# Side-chain swaps in an antibody Fv against a DUF3145 protein

The target is a DUF3145 domain-containing protein from Actinomycetes, possibly a single domain of it.

Target sequence (residues written without a prefix): MQRRSTQGVVFVHACPKALCQHVDWALERVIGAPVSLSWAEQPAQHGAYRAEVAWTGATGTGAKLVAALKAWPMLRFEVTEEPSQGSDGERMMYVPGHGVFRAPMSANGDLMVSEQQLRHLAATSGSGESFRHGLDALLGAAWDDDLEVYRHAGDGAPISWLHQVV

Starting Fv (heavy chain H: and light chain L:, each numbered sequentially): VH: EVQLVQSGAEVKKPGESLKISCKGSGYIFTSSAIGWVRQMPGKGLEWMGVIYPRYDITRYSPSFQGQVTISADKSISTAYLQWSSLKASDTAMYYCARTRLRHPPYFYDFQLAVWGKGTTVTVSS VL: QSVLTQPPSASGTPGQRVTISCSGSSSNSNILFVYWYQQLPGTAPKLFIYRNNKRASGVPDRFSGSKSGTSASLAISGLRSEDEADYYCAALLSQPRTLVFGTGTKVTVL

Co-folded model of the target and the binder:
């Protein structure tokens, strides 16, 4: 059986301290290589930790990483899988309260929305505003809105900016 | 036709202030980040830092923290690189570069896909 | 801190394969992706390879990138005279998110 290789990133934005080692083990089991992440405090959430790692593996590994991590419903995380021969890439996000967002990612890195999804949205939208909101939903806006604070807080976002998103 | 248009060459004396600009066009300015890259005469590329105009968040290379100020004005789609007091060692070519256009632009995409032509800064007595 | 080391030069005759290495000086646990830029004399750099092995738009398929363990490489198969340029790798680091350029490699076509 031929195996197709791909790559991506796992970014755990918020993980309770007690679970950090368990997340390392879960990632190790899926990736098939030792994982010991450098967990750092997440300023956006007191008591939570963040870490990220690039991975390589077979096509479909991204979905397996999501499946492994979503067993802990309090985590906030995202996973990317780059396109491989014969398969689109994927962009996946998990947020408590929203669950899993998943969308295909093109060879140039854009999220893809199917023709059927667009036709359905156009047929069910009563205004341009309604259509815009529906399109944002298909593109994962609710997950991005939640995660944006977490993404930037660990990269040194100003305290004033963090307070504005409360 | 995505473009980054940089301000013209500057000849300055040590101790003077300077603010150079990088105007983006042909894309939604707030959908991507603008990075700044220094190239001293005959030397390699050095990443100086980046600004995310949507959030006004900046990130500096450790080598440049406290040395320069990166800013942006969203209303005119322009990023800036600024010195409060130039040194002779600031003599270099300065490039601005834009990450790949994608909303949200932050998603781990630091590829510098579109570059300005550069601004030459010469600092001499 | 992290330094991306490249050979200062590489050369080949037209048609040959040339490989340029790029390696970090310490742990690569914080390197997410590697990029490659070509700089022709007197011009701005141009993105050639992004996220380890993806070719940017308009880049010939004779250019390929790879990343293995703590190192990365750019290969030019079928070297042509127009490939004579400076080549820089760059690494995306995490926590904090920053970019670091390699030392640069001048490729000469003999």
């Amino acid at each position: 059986m031929q195996r197709r290789s791909t790559q991506g990133v796992v970014f755990v934005h918020a993980c309770p301290k007690a679970l950090c080692q368990h997340v390392d083990w879960a990632l190790e089991r899926v990736i098939g290589a030792p994982v010991s992440l450098s967990w750092a405090e997440q300023p956006a959430q007191h008591g939570a930790y963040r870490a990220e790692v690039a991975w390589t593996g077979a096509t479909g590994t991204g979905a397996k990483l999501v499946a492994a991590l979503k067993a802990w419903p309090m985590l906030r995380f995202e996973v990317t899988e780059e396109p491989s021969q014969g398969s689109d890439g994927e962009r996946m996000m998990y947020v408590p309260g929203h669950g899993v967002f998943r969308a295909p990612m093109s060879a140039n890195g854009d999220l893809m929305v199917s023709e059927q999804q667009l036709r359905h949205l156009a047929a069910t939208s009563g205004s341009g505003e309604s259509f815009r909101h529906g399109l944002d939903a298909l593109l994962g806006a609710a997950w991005d809105d939640d995660l944006e604070v977490y993404r930037h807080a660990g990269d040194g976002a100003p305290i004033s900016w963090l307070h504005q998103v409360v | 036709e995505v473009q980054l248009v940089q301000s013209g060459a500057e000849v300055k004396k040590p101790g003077e202030s300077l603010k150079i600009s990088c105007k983006g066009s042909g894309y939604i300015f707030t959908s991507s980040a603008i990075g700044w890259v220094r190239q001293m005469p005959g030397k390699g590329l050095e990443w100086m830092g980046v600004i995310y105009p949507r959030y006004d968040i900046t990130r500096y290379s450790p080598s440049f923290q406290g040395q320069v100020t990166i800013s942006a004005d969203k209303s005119i789609s322009t990023a800036y690189l600024q010195w409060s007091s130039l040194k002779a060692s600031d003599t270099a070519m300065y490039y601005c570069a834009r990450t790949r256009l994608r909303h949200p632009p932050y998603f781990y995409d630091f590829q510098l896909a579109v570059w300005g032509k550069g601004t030459t800064v010469t600092v001499s007595s | 801190q992290s330094v991306l080391t490249q050979p200062p030069s590489a050369s080949g005759t037209p048609g040959q394969r040339v490989t340029i290495s790029c390696s970090g000086s310490s742990s690569n646990s914080n390197i997410l992706f590697v990029y490659w830029y070509q700089q022709l004399p007197g011009t701005a750099p141009k993105l050639f390879i992004y996220r380890n092995n993806k070719r940017a738009s308009g880049v010939p398929d004779r250019f390929s990138g790879s990343k293995s363990g703590t190192s990365a490489s750019l290969a030019i198969s079928g070297l042509r005279s127009e490939d004579e340029a400076d080549y820089y790798c760059a690494a995306l680091l995490s926590q904090p998110r920053t970019l670091v350029f390699g030392t640069g490699t001048k490729v000469t076509v003999l």

All structures and outcomes here come from structure prediction, and no binding has been measured.

1. The first step, L:P96N in CDR-L3, is expected to reduce affinity sharply. The proline only grazes D155, and the asparagine finds no steady partner. The Fv shifts, loosening the hold of L:R51 and L:N52 on Q7. Since proline restricts the backbone, its value probably lies in shaping the loop. The starting Fv remains the parent sequence.

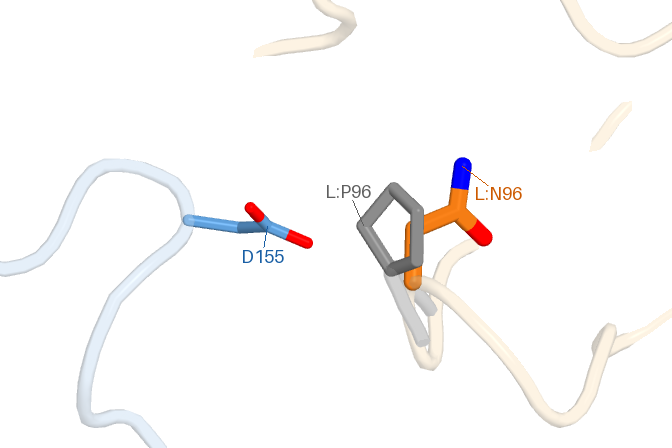
L:P96N near D155, with the old side chain in gray, the new one in orange and the target in blue. Dashes in these pictures mark polar contacts in a single prediction; the text counts only contacts that most of the models share.

2. H:Y52R + H:R102N + L:S94Y gives a poorer predicted binder and is set aside. In CDR-H2, H:R52 trades the tyrosine's packing against H152 for a salt bridge to E148. H:N102 removes a positive charge near R91, while L:Y94 leaves E52 for A157 and P158. These changes look reasonable individually, but the Fv moves and both H:Y55 and H:I57 lose W161, which may outweigh the gains.

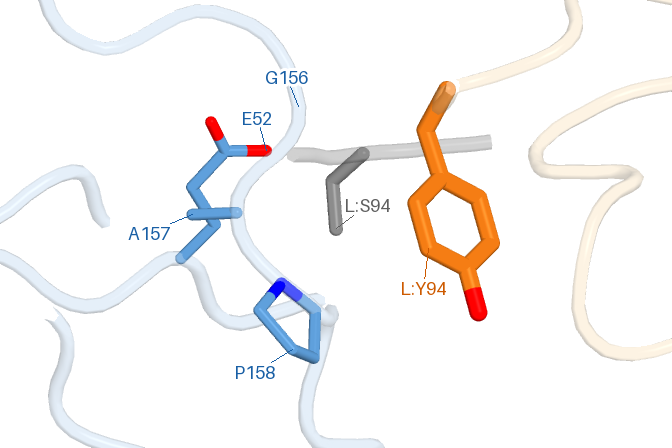
L:S94Y with E52, G156, A157 and P158.

3. H:Y106W + H:F107T + L:L32F is predicted to destabilize the complex severely, so the parent sequence stays. In CDR-H3, H:Y106 lies against R151 and H152, whereas the tryptophan rests on G109. The small H:T107 cannot reproduce the phenylalanine's packing on E78 and T80. In CDR-L1, L:F32 keeps A54 but exchanges E52 for V53. Lost coverage of the target's strands is a plausible cause, though no single swap can be blamed.

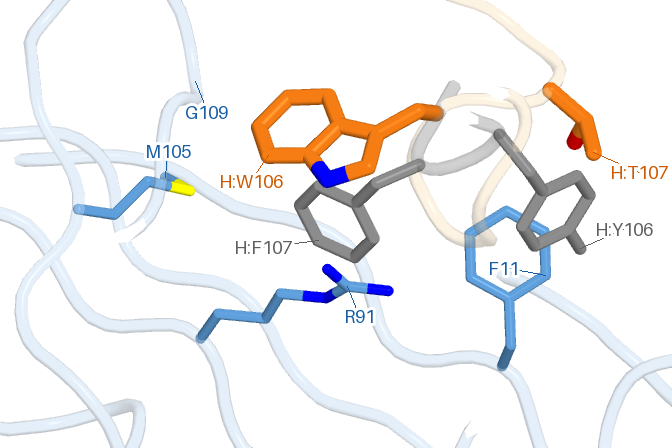
H:Y106W + H:F107T with F11, R91, M105 and G109, the old binder overlaid on the new pose.

4. H:P104G, in CDR-H3, is expected to enhance affinity and becomes the parent sequence. The proline packs against D144, while the glycine merely brushes R91, D144 and R151. Elsewhere H:I57 gains A157, and H:R59 loses its hydrogen bond to the D155 backbone. The local contacts do not explain the improvement; a more flexible loop may settle better against the target.

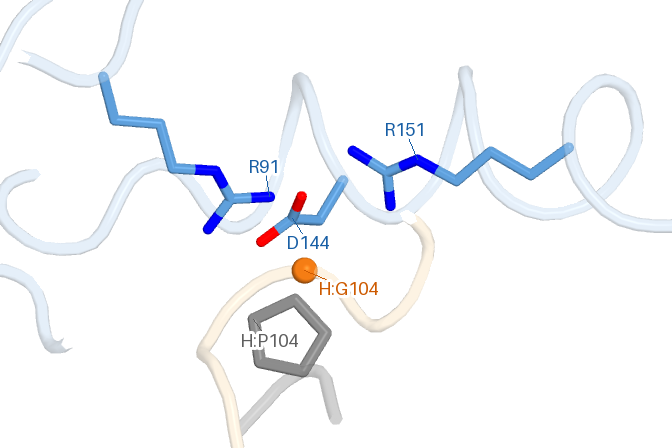
H:P104G with R91, D144 and R151.

5. H:H103R leaves predicted affinity about the same and is not kept. The histidine's backbone hydrogen bonds to R91, whereas the arginine packs on D144 and forms a salt bridge with D145. A positive side chain suits this acidic helix, but the Fv shifts, parting H:Y52 from H152 and H:Y55 from E148. Gains and losses appear to cancel.

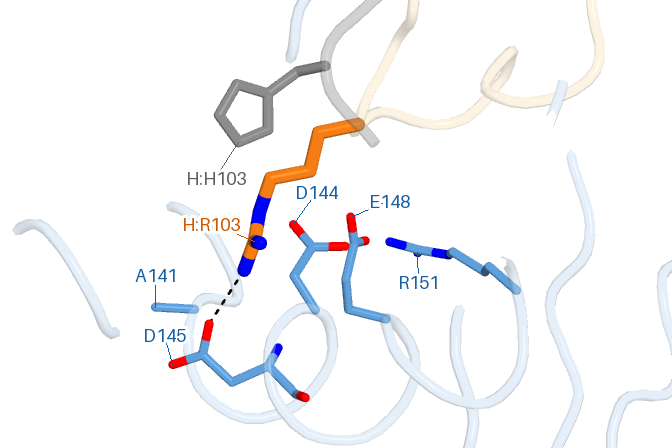
H:H103R with A141, D144, D145, E148 and R151, the old binder overlaid on the new pose.

6. With L:L32N + L:N52G + L:Q95L, the Fv is expected to be a much weaker binder, and the parent sequence is retained. L:N32 gives up the leucine's packing on E52, and L:G52 has no amide to hydrogen bond with Q7. L:L95 exchanges a hydrogen bond to the S38 backbone for packing on R50 and I159. As the Fv moves, H:I57 also leaves A157 and W161. Removing several light-chain footholds together probably unsettles the whole interface.

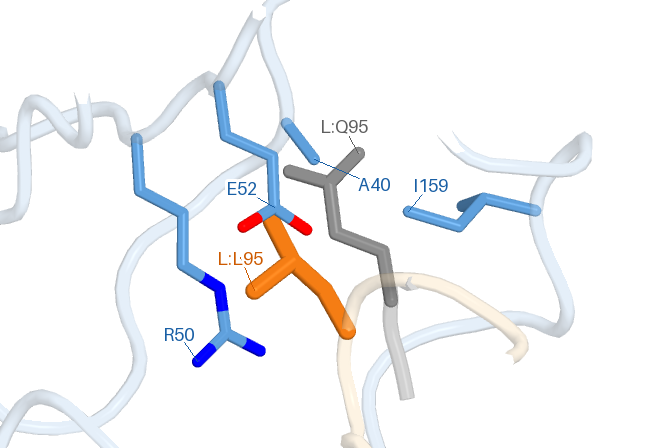
L:Q95L with A40, R50, E52 and I159, the old binder overlaid on the new pose.

7. H:Y106D is expected to reduce affinity and is dropped. In the current parent sequence, neither tyrosine nor aspartate at this position touches the target steadily, so contacts offer no explanation. An indirect effect on the CDR-H3 conformation is possible.

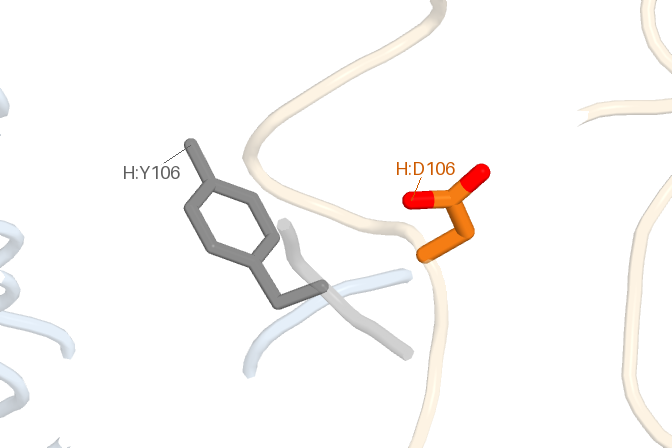
H:Y106D, the old binder overlaid on the new pose, with no target residue close enough to draw.

8. H:G104W + H:Y106L + H:F107K yields a weaker predicted binder and is not carried forward. Despite its bulk, H:W104 only skims R91 and G109, and H:L106 has no steady partner. H:K107 lies against H152, abandoning the phenylalanine's place on V9 and E78. L:R97 also loses its salt bridge to D155. A flexible, charged lysine is probably a poor substitute for a flat ring on these strands.

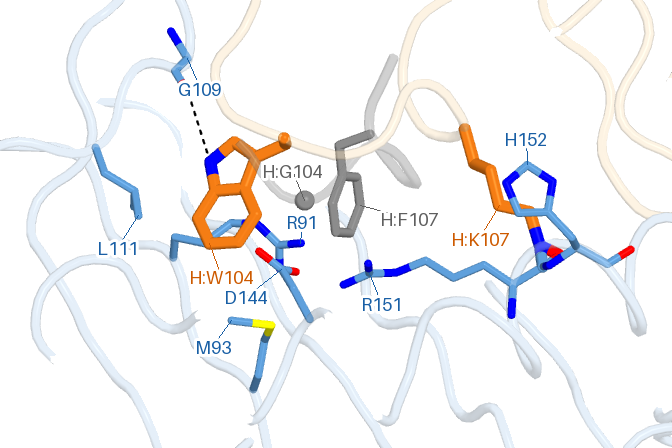
H:G104W + H:F107K with surrounding target residues including R91, G109, D144, R151 and H152.

9. L:F33I + L:Y50G + L:S94F is predicted to destabilize the complex greatly, leaving the parent sequence in place. L:I33 loses the ring's contact with V9. In the framework, L:G50 forfeits the tyrosine's hydrogen bonds to N108 and the A107 backbone. L:F94 moves from E52 to P158 and I159, much as tyrosine did in step 2. The Fv shifts, and the new hydrophobic contacts seem unable to repay the losses.

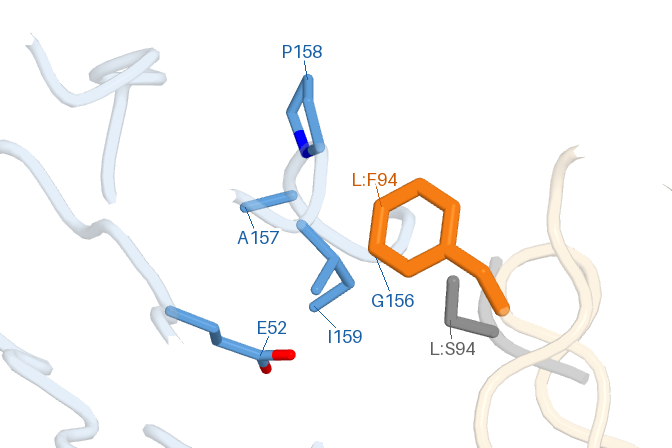
L:S94F with E52, G156, A157, P158 and I159, the old binder overlaid on the new pose.

10. L:Y50L gives a better predicted binder and is adopted as the parent sequence. Leucine also forfeits the hydrogen bonds to A107 and N108, and makes no steady target contact in this model, so those bonds appear dispensable. The gains lie in CDR-H3, where H:P105 meets T80 and H:Y108 meets G109, although H:R100 stops packing on N108. A smaller nonpolar side chain may give that loop room to seat itself.

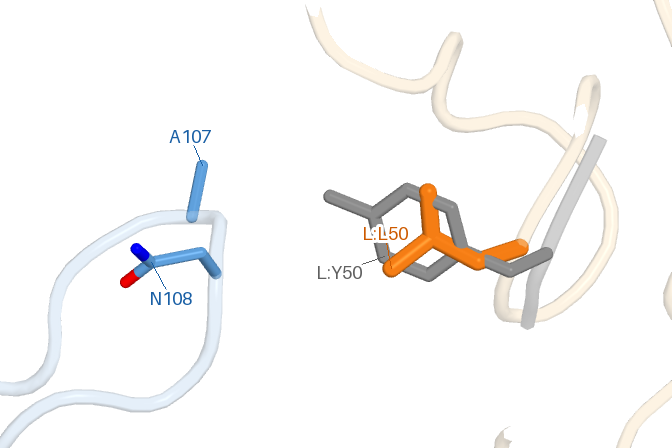
L:Y50L beside A107 and N108.

11. H:Y106D, now made alongside L:L50, has essentially no effect on predicted affinity and is not retained. Here the tyrosine packs on F11 and R151 and hydrogen bonds to D155, all of which the aspartate loses. The Fv shifts, however, bringing H:F107 onto R151 and H:Y108 onto F11. These neighbors may compensate, and the contrast with step 7 shows how a swap depends on its background.

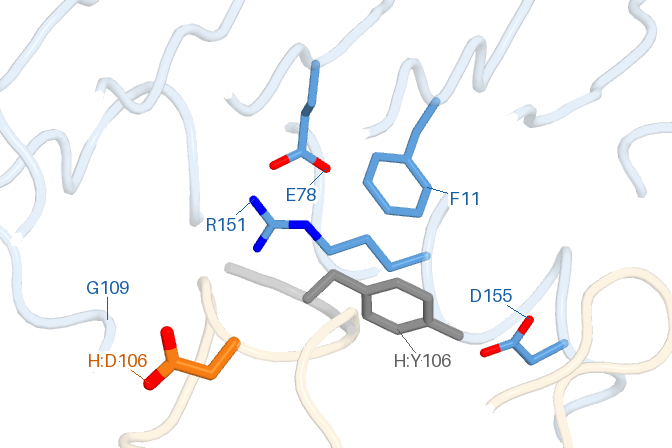
H:Y106D with F11, E78, G109, R151 and D155.

12. H:H103R + H:Y106D + L:Q95N is predicted to stabilize the complex and becomes the parent sequence. The histidine at H:103 packs on L139 and hydrogen bonds to D144; the arginine lies along D144 and E148 and pairs with D145. H:D106 surrenders the tyrosine's contacts and sits near the like-charged E148, while L:N95 loses the hydrogen bond to S38. In the shifted pose, H:F107 gains F11, H:R100 regains N108 and H:L101 meets G109. Neither heavy-chain swap helped alone in earlier steps, and L:Q95N is untested alone, so the credit belongs to the combination.

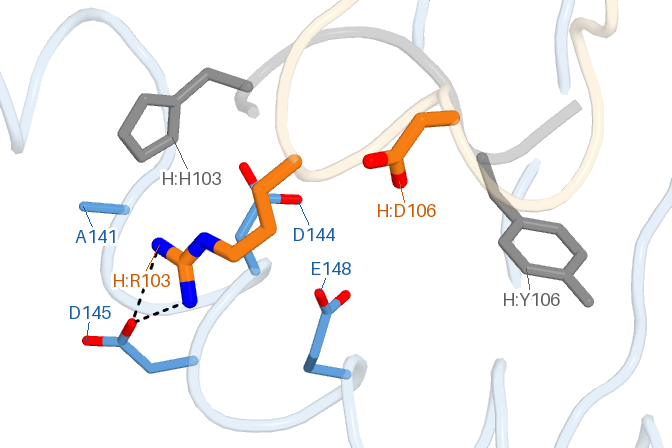
H:H103R + H:Y106D with A141, D144, D145 and E148, the old binder overlaid on the new pose.

13. H:Y52R + H:R100Q + H:L101R is expected to reduce affinity, so the parent sequence stands. H:R52 keeps H152, adding a hydrogen bond to it and a salt bridge to E148. H:Q100 loses the salt bridge to D110 and the packing on N108. H:R101 takes over D110 and bonds to the G109 backbone, but approaches the positive R91. That repulsion, along with H:I57 leaving W161, may outweigh the new polar contacts.

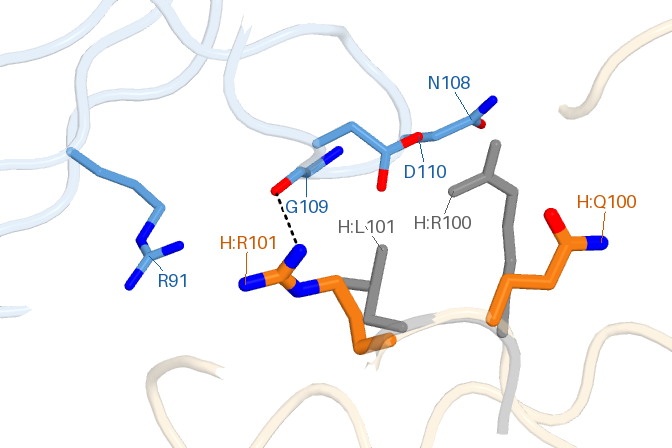
H:L101R + H:R100Q with R91, N108, G109 and D110.

14. H:F107E + H:D109K + L:I31W produces a far poorer predicted binder and is discarded. H:F107 spans F11, H13, E78 and R151. The glutamate keeps F11 and hydrogen bonds to T80, but brings negative charge near E82. H:K109 pairs with E148, while H:Y55 loses its hydrogen bond there and its contact with W161. L:W31, like the isoleucine, only grazes A54. Burying a charge in place of the ring is probably costly.

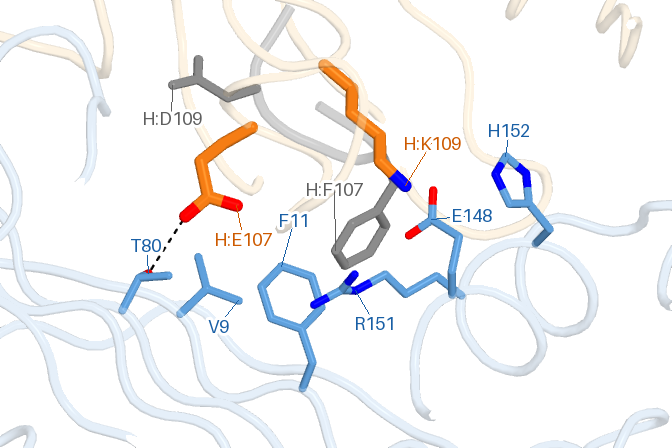
H:F107E + H:D109K with V9, F11, T80, E148, R151 and H152, the old binder overlaid on the new pose.

15. H:I57V + H:P105L + H:F107I is expected to make a much weaker binder and is not kept. H:I57 fits among H152, A157, P158 and W161, whereas the shorter valine scarcely reaches A157. H:I107 retains only F11. H:L105 leaves R91 and covers F11, E78 and R151, but the Fv shifts and H:Y52 loses H152. Hydrophobicity alone seems insufficient, with size and shape mattering too.

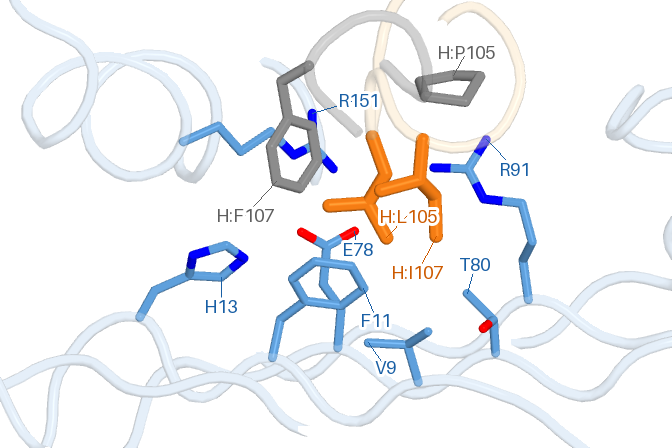
H:F107I + H:P105L with target residues including F11, H13, E78, R91 and R151, the old binder overlaid on the new pose.

16. L:L50N is predicted to destabilize the complex, and the leucine stays. In this parent sequence it packs on N108, whereas the similarly sized but polar asparagine has no steady contact. The Fv shifts, separating H:L101 from G109 and H:R103 from E148. Together with step 10, this suggests that the position favors a medium-sized nonpolar side chain.

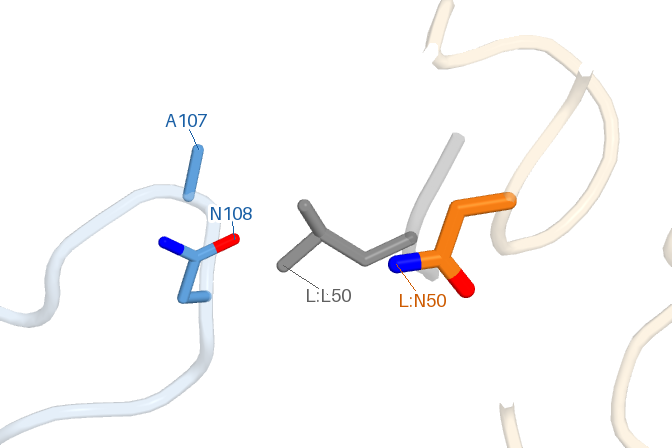
L:L50N beside A107 and N108.

The best design is the one from step 12, carrying H:H103R + H:P104G + H:Y106D + L:Y50L + L:Q95N. It is expected to be a much stronger binder than the starting Fv, and its interface is predicted with confidence.

Final Fv: VH: EVQLVQSGAEVKKPGESLKISCKGSGYIFTSSAIGWVRQMPGKGLEWMGVIYPRYDITRYSPSFQGQVTISADKSISTAYLQWSSLKASDTAMYYCARTRLRRGPDFYDFQLAVWGKGTTVTVSS VL: QSVLTQPPSASGTPGQRVTISCSGSSSNSNILFVYWYQQLPGTAPKLFILRNNKRASGVPDRFSGSKSGTSASLAISGLRSEDEADYYCAALLSNPRTLVFGTGTKVTVL

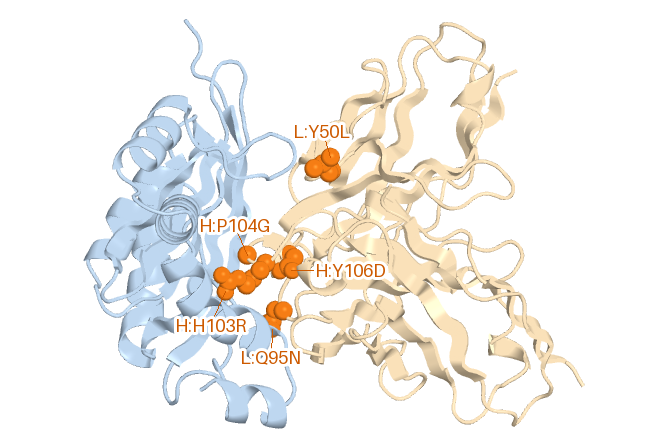
The final complex, with the target in pale blue, the binder in pale orange and side chains that differ from the start as orange spheres.

The predictions favor a binder that combines close packing with well-placed positive charges. On the target's strands, aromatic H:F107, H:Y108 and L:F33 cover the surface around V9, F11, H13 and T80, with L:L32 alongside. Around H152 and W161, the interface rests on H:Y52, H:Y55 and the full length of H:I57. Basic side chains meet the acidic residues: H:R54 at E148, H:R103 at D145, H:R100 at D110, H:R59 at D155, L:R97 at E52 and D155, and L:R51 and L:K54 at E82. The amide of L:N52 holds Q7.

Single swaps give the clearest evidence, favoring glycine at H:104, leucine at L:50 and proline at L:96. H:R103 and H:D106 are favored only as part of their combination with L:N95. The models argue against replacing H:F107, putting arginine at H:52 or placing an aromatic ring at L:94, although each was tried only alongside other swaps. More generally, they disfavor new salt bridges that come at the expense of established packing.